# Mutational analysis of a minibinder against a DUF134 domain-containing protein

The target was a DUF134 domain-containing protein from Paenibacillus.

Target sequence: MGHVKIDIEKGSRSYNVRYSLNDAAGVKALLRDRHRISSARFRGDYDAVCILVDLHSAINSAALTDRQTEAIAFVYGIDVTQAEAARQMGITQQGVAKLIDDAAEKMAAVYKRWEYGEVSVEFDGEIEDNEEEAV

Starting binder sequence: SEALRRERRRAIRLGRKIFRYIYRRRPPGPAREQKVKNAIDFTGMAYPNVPERYIRAVAEALR

Computed backbone of the complex, before any changes:
Amino acid sequence: MGHVKIDIEKGSRSYNVRYSLNDAAGVKALLRDRHRISSARFRGDYDAVCILVDLHSAINSAALTDRQTEAIAFVYGIDVTQAEAARQMGITQQGVAKLIDDAAEKMAAVYKRWEYGEVSVEFDGEIEDNEEEAV
Amino acid sequence: SEALRRERRRAIRLGRKIFRYIYRRRPPGPAREQKVKNAIDFTGMAYPNVPERYIRAVAEALR
Repeated sequence: MGHVKIDIEKGSRSYNVRYSLNDAAGVKALLRDRHRISSARFRGDYDAVCILVDLHSAINSAALTDRQTEAIAFVYGIDVTQAEAARQMGITQQGVAKLIDDAAEKMAAVYKRWEYGEVSVEFDGEIEDNEEEAV
Repeated sequence: SEALRRERRRAIRLGRKIFRYIYRRRPPGPAREQKVKNAIDFTGMAYPNVPERYIRAVAEALR
């Protein structure tokens, strides 16, 4: 679940998500949501552009191993389950989870070194209460 | 340089694994092409010194 904070207004067509990028859970939440952040930028949200540019930089600065990069690419790049990524990589699901956690920790260390802190993104759409508990 | 060639090879290796997976599992159509686009974008993000055209060429070669 991590350090993701969501403000939902009753009947609202928009909501805010906060990402605490100084830890792995916040980084994983950002990776999960990155396509939605791309859509948010079309509303004239220059912070969304900066967040995506900085995500690129964080991945580059994290010195991820090829295996860590592959795990992230399957799970977050093309949205397959960790179990499916494990099958494709020839390792256990727990091994994929560890690769992702280690990658996210490396990225969080970059964000921490940058003193990046928390970011907030406004998303469009109706949100049901249980939708934001995905892992 | 040798560093750039190594980065290009790593990006191609990743792309081949990802694009082969997508094409094996999904029929042609908009959903598949969106996943291909997402994969190209991610691979470029992971290997920023590799021109996107090399990554797209891998996707086309495996299509």

All structures were modelled, and whether a mutation strengthened, weakened or maintained binding was computed rather than measured.

## 1. L14I

Binder L14, in helix 1, rested against target E70 and A73 and was changed to isoleucine. The modelled interaction became much weaker. I14 touched target T69 and E70 but not A73, while binder K17 gained contact with target F74. Branching next to the backbone probably made isoleucine a poor fit against A73.

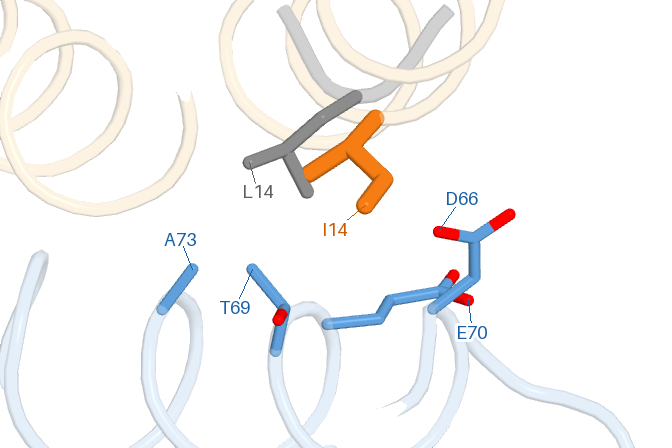
L14I beside target D66, T69, E70 and A73, with the old side chain gray, the new one orange and target residues blue. In every panel, a dashed line is a polar contact in that particular model; the text follows the consensus of the predictions, so the two can differ.

## 2. N38D

In binder helix 2, aspartate replaced N38, which lay against target H35. The mutation was predicted to be helpful, and this variant became the reference. D38 kept the H35 contact. As the two side chains are similar in shape, the benefit may have come from placing a negative charge near target H35 and R34.

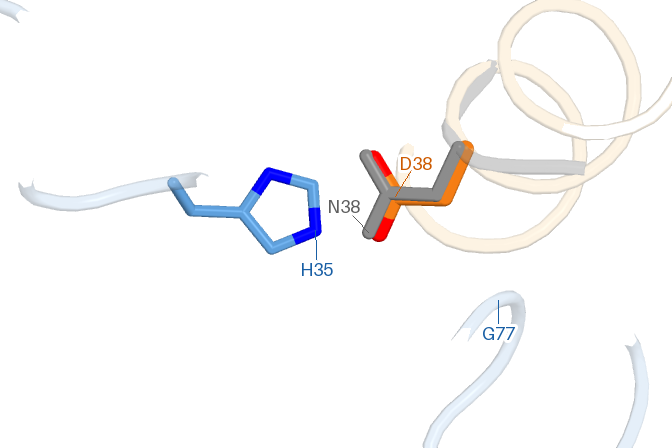
N38D with target H35 and G77.

## 3. L14Y

Tyrosine was introduced at binder L14, the neighbor of target E70 and A73. It was predicted to be very harmful. Y14 could not be placed reliably, so its contacts were unknown, although the ring may have been too large for the site.

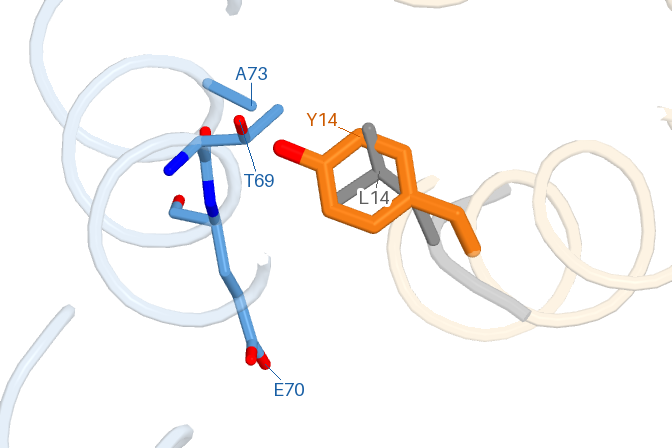
L14Y with target T69, E70 and A73.

## 4. Y54D

Binder Y54, in helix 3, had no persistent contact with the target and was mutated to aspartate. The modelled interaction grew stronger, and Y54D joined N38D in the reference. D54 also lacked a lasting target contact, so the contacts did not explain the gain. An indirect effect on the arginine-rich binder's charge or fold was possible.

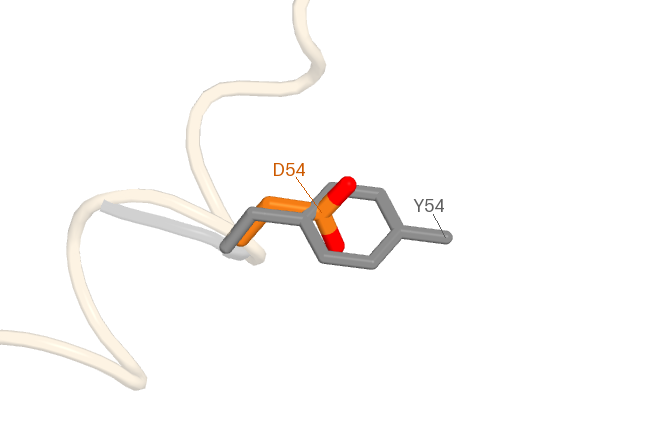
Y54D, with no target residue near enough to be drawn.

## 5. R10L

Leucine replaced binder R10, a helix 1 residue that lay against target D66 and formed a salt bridge with it. This weakened the modelled interaction. L10 still touched D66 but could not pair with its charge. A bulky nonpolar group may have shielded the carboxylate from water without compensating for it.

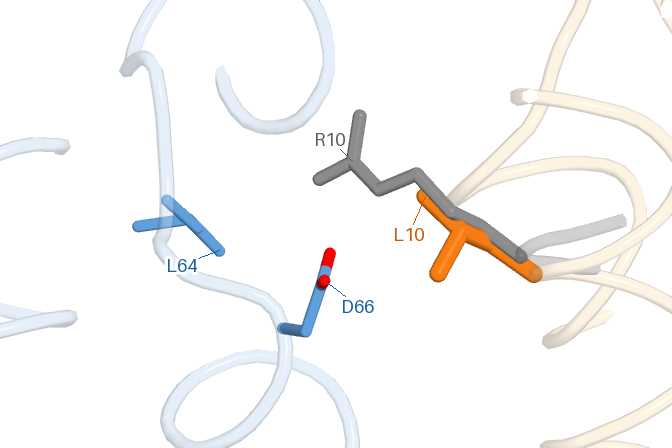
R10L with target L64 and D66.

## 6. I18F

Binder I18, in helix 1, sat on a hydrophobic patch formed by target A73, F74 and I78. Its mutation to phenylalanine was predicted to be strongly harmful. F18 reached the same residues, but binder Y21 lost contact with target F74, and binder I22 with target I78. The larger ring probably disturbed the packing of its neighbors.

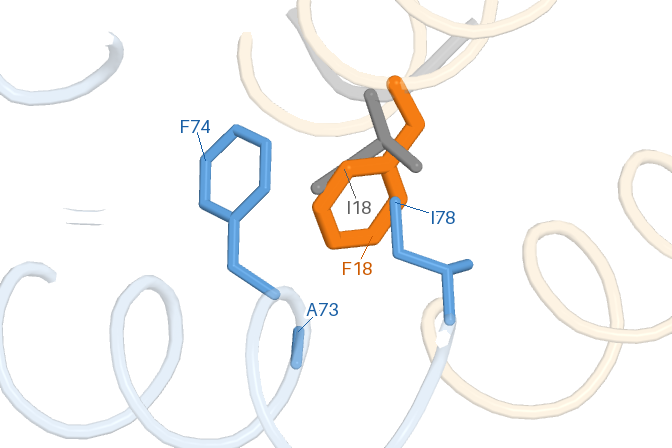
I18F with target A73, F74 and I78.

## 7. I18L

Binder I18, which contacted target A73, F74 and I78, was next changed to leucine. The modelled interaction strengthened, and the reference now carried N38D, Y54D and I18L. L18 had the same partners, so the contacts alone did not account for the improvement. Leucine may have fitted the patch more comfortably or better supported the helix.

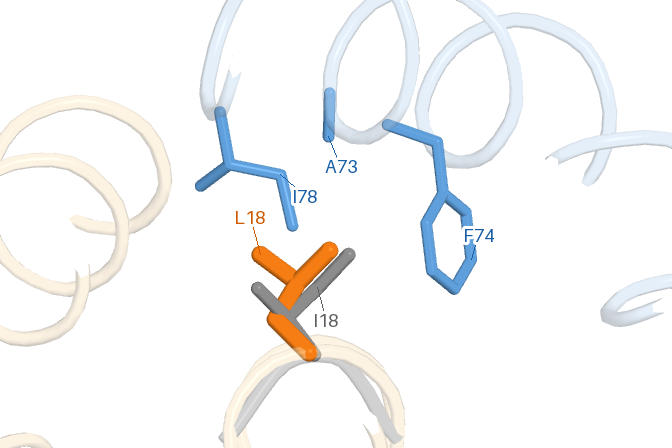
I18L with target A73, F74 and I78.

## 8. Y21L

Leucine replaced binder Y21, which extended from helix 1 across target F74, I78, V80, E84 and Q88. The mutation was predicted to be harmless but brought no gain and was not kept. L21 retained F74, E84 and Q88 while losing I78 and V80, suggesting that a smaller hydrophobic group could cover enough of this surface.

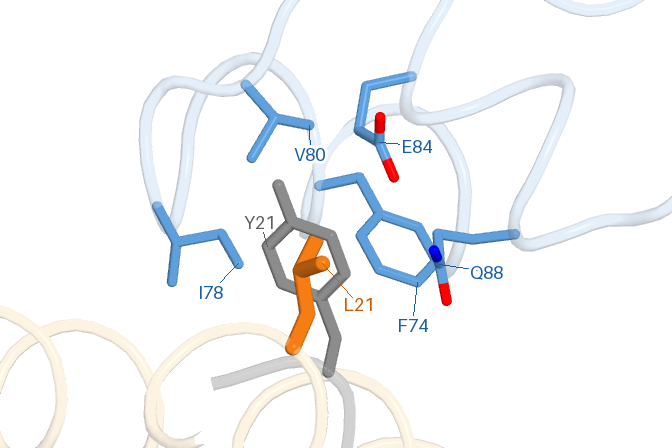
Y21L with target F74, I78, V80, E84 and Q88.

## 9. K17M

Binder K17, in helix 1, lay against target E70 in a salt bridge, close to the like charge of target R67. Changing it to methionine left the modelled interaction about the same, and the reference stood. M17 touched target E70 and F74, and binder R13 gained a salt bridge with E70. These contacts, with relief of the repulsion, may have offset the lost charge pair.

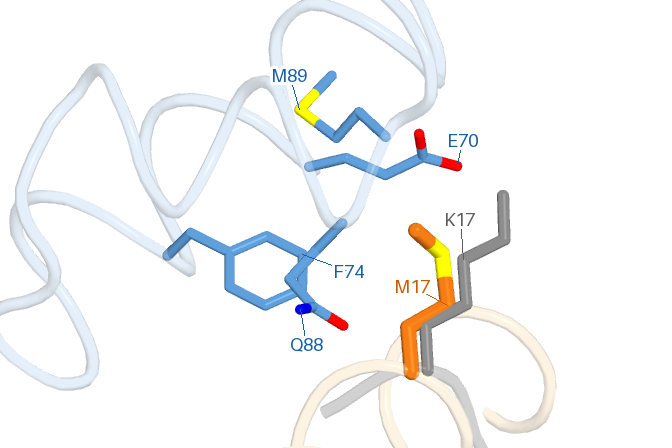
K17M with target E70, F74, Q88 and M89.

## 10. R24M

Methionine was substituted for binder R24, a helix 1 residue hydrogen-bonded to target Q88. Predicted binding was essentially unchanged, and arginine was retained. M24 made no persistent target contact, while Y47, in a binder loop, gained a hydrogen bond to target D66. The Q88 bond was probably either minor or compensated.

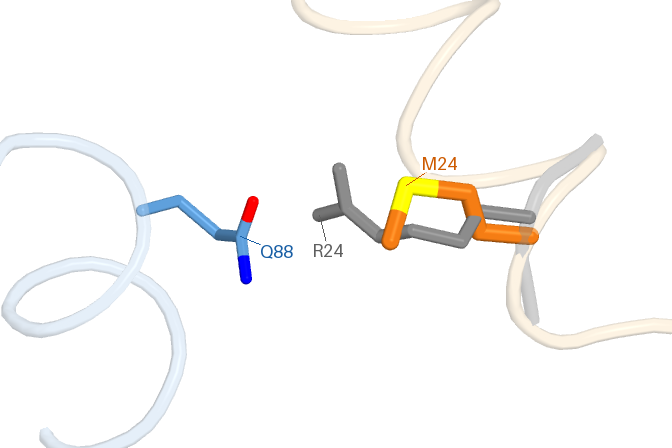
R24M with target Q88.

## 11. R24K

Binder R24, the hydrogen-bond partner of target Q88, was changed to lysine, preserving its charge. This was predicted to be neutral and was not carried forward. K24 did not engage the target consistently, which again suggested that the Q88 bond contributed little.

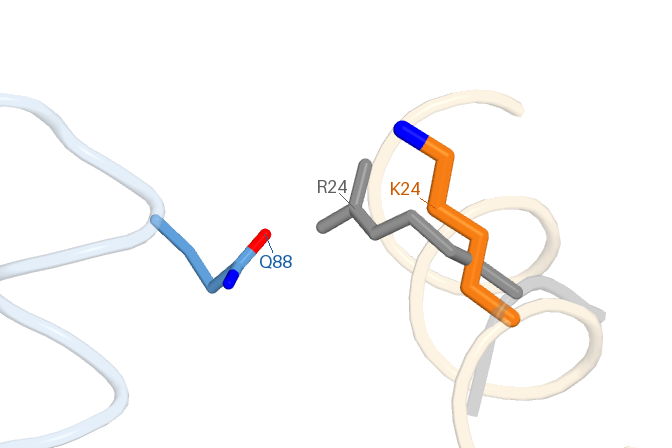
R24K with target Q88.

## 12. L14Y

Tyrosine was tried again at binder L14, which still contacted target E70 and A73 in a reference that had since acquired Y54D and I18L. The modelled interaction became far weaker. Y14 lay against target D66 and E70, missing A73, and binder R10 lost its packing against D66. The ring apparently could not occupy the leucine's site and intruded on that of R10.

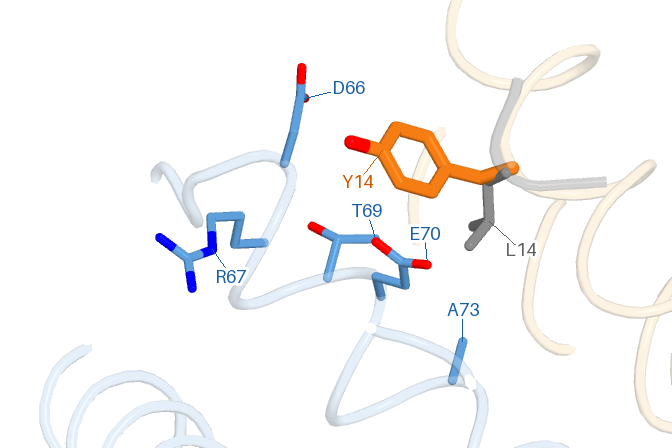
L14Y with target D66, R67, T69, E70 and A73.

## 13. Y21K

Binder Y21, spanning target F74, I78, V80, E84 and Q88, was mutated to lysine. The predicted effect was very harmful. K21 kept I78, V80 and E84, forming a salt bridge with the last, but lost F74 and Q88. Binder K35 also lost its hydrogen bond to the target I78 backbone, while binder Y47 gained one to target D66. Since leucine was tolerated, the likely problem was a charge on a largely hydrophobic surface, together with the loss of F74.

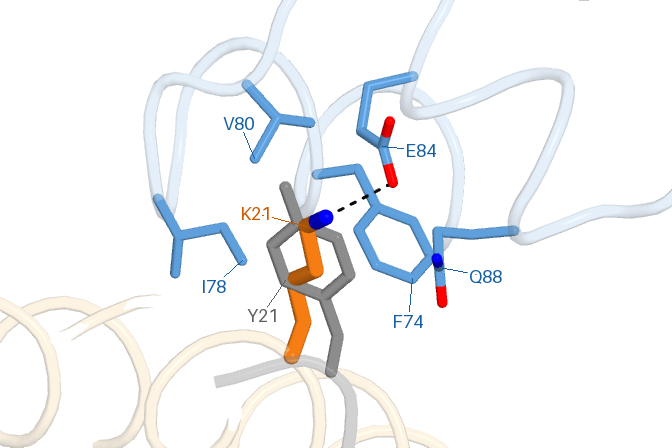
Y21K with target F74, I78, V80, E84 and Q88.

## 14. L14P

Proline replaced binder L14, where helix 1 met target E70 and A73. The modelled interaction weakened sharply. P14 had no stable target contact, and packing was lost between binder R10 and target D66 and between binder F42 and target R34. Binder K35 and M45 gained packing against target I78 and R34, respectively. Lacking a backbone amide hydrogen, proline probably distorted the helix as well as vacating the A73 site.

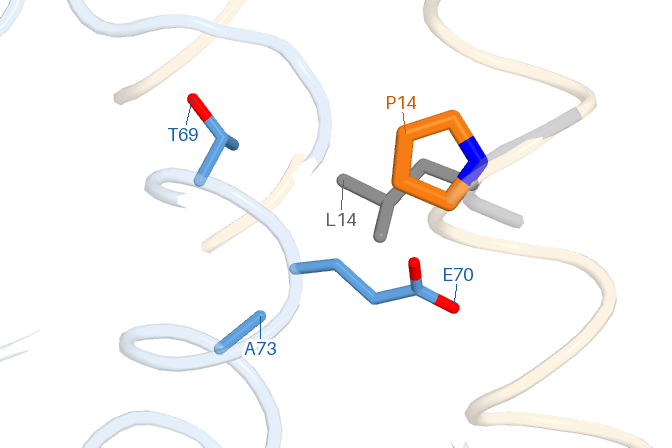
L14P with target T69, E70 and A73.

## 15. R10A

Binder R10, which touched target D66 and paired with its charge, was shortened to alanine. The mutation was predicted to be harmless, though it was not adopted. A10 only grazed D66, and binder Y47 gained a hydrogen bond to that residue. The salt bridge thus appeared dispensable, and the penalty for leucine more likely reflected nonpolar bulk beside the carboxylate.

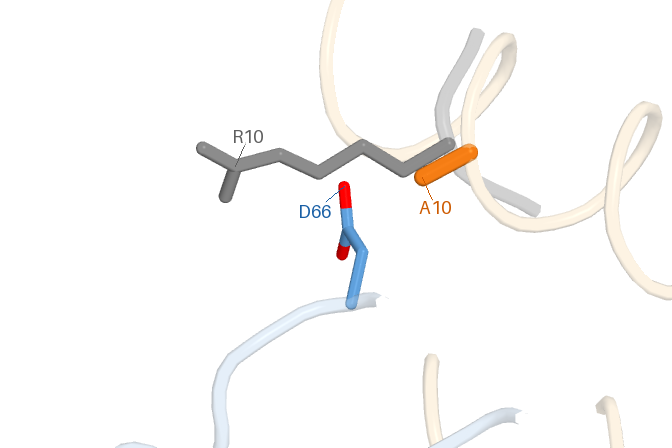
R10A with target D66.

## 16. L18E

Glutamate was placed at binder L18, which covered target A73, F74 and I78. A much weaker modelled interaction resulted. E18 kept only I78, although binder F42 gained contact with target I59. The patch offered a carboxylate no polar partner, so burying the charge was probably costly.

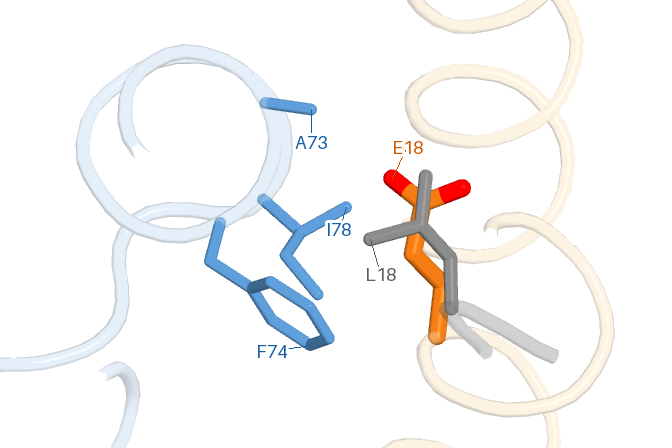
L18E with target A73, F74 and I78.

## 17. D38T

Binder D38, which in this reference only brushed target H35, G77 and I78, was changed to threonine. This was predicted to be highly harmful. T38 made marginal contact with target R34 and G77, and such light contacts did not explain so large an effect. Loss of the negative charge, or a β-branched residue in helix 2, may have been responsible.

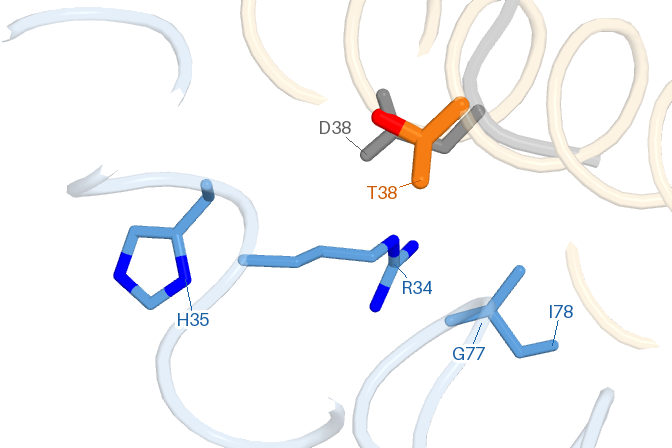
D38T with target R34, H35, G77 and I78.

## 18. I22T

Threonine replaced binder I22, a helix 1 residue resting on target I78. The modelled interaction stayed about level, and the reference was retained. T22 scarcely reached I78, but binder R26 gained hydrogen bonds to the backbone of target I78 and D79. Binder K35 exchanged its hydrogen bond to I78 for packing against it. These adjustments may have made up for the smaller side chain.

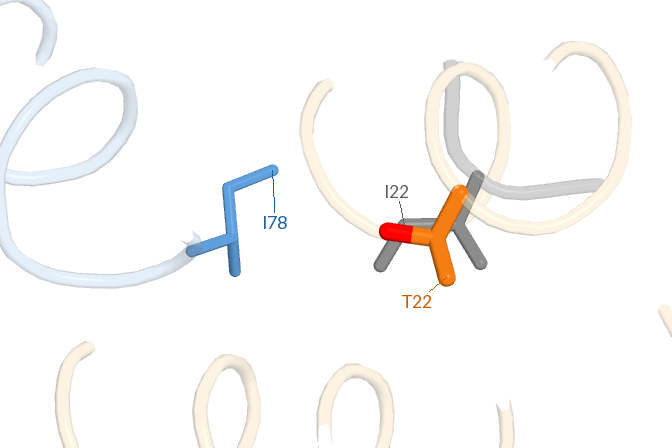
I22T with target I78.

## Final design and target preferences

The best design was variant 7, combining N38D, Y54D and I18L. Its modelled interaction was far stronger than that of the starting binder, and its interface was predicted with confidence.

Final binder sequence: SEALRRERRRAIRLGRKLFRYIYRRRPPGPAREQKVKDAIDFTGMAYPNVPERDIRAVAEALR

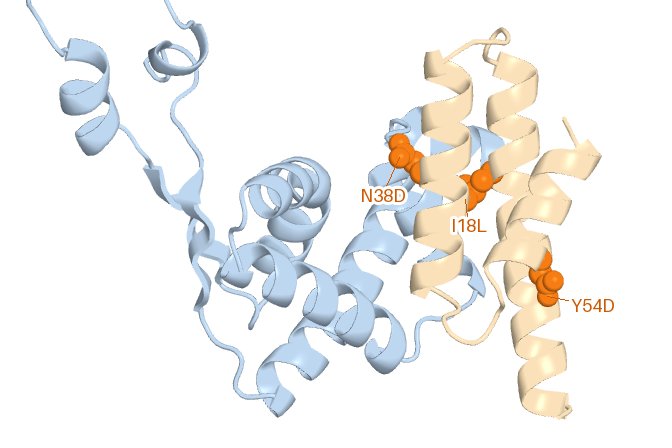
The final complex, with the target pale blue, the binder pale orange and the side chains that differ from the start as orange spheres.

The predictions favor a hydrophobic face on binder helix 1, closely fitted to target A73, F74 and I78. Leucine was the best residue tried at both 14 and 18, and position 21 accepted tyrosine or leucine. Aspartate was preferred at binder position 38, near target H35, and at 54, away from direct contact. Binder F42, M45, Y47 and P48 also contacted the target, but were not mutated.

The polar contacts of binder R10, K17 and R24 and the packing of I22 each appeared replaceable. The predictions argue against isoleucine, tyrosine or proline at binder position 14, an aromatic ring or negative charge at 18, lysine at 21, threonine at 38, and leucine at 10 beside target D66.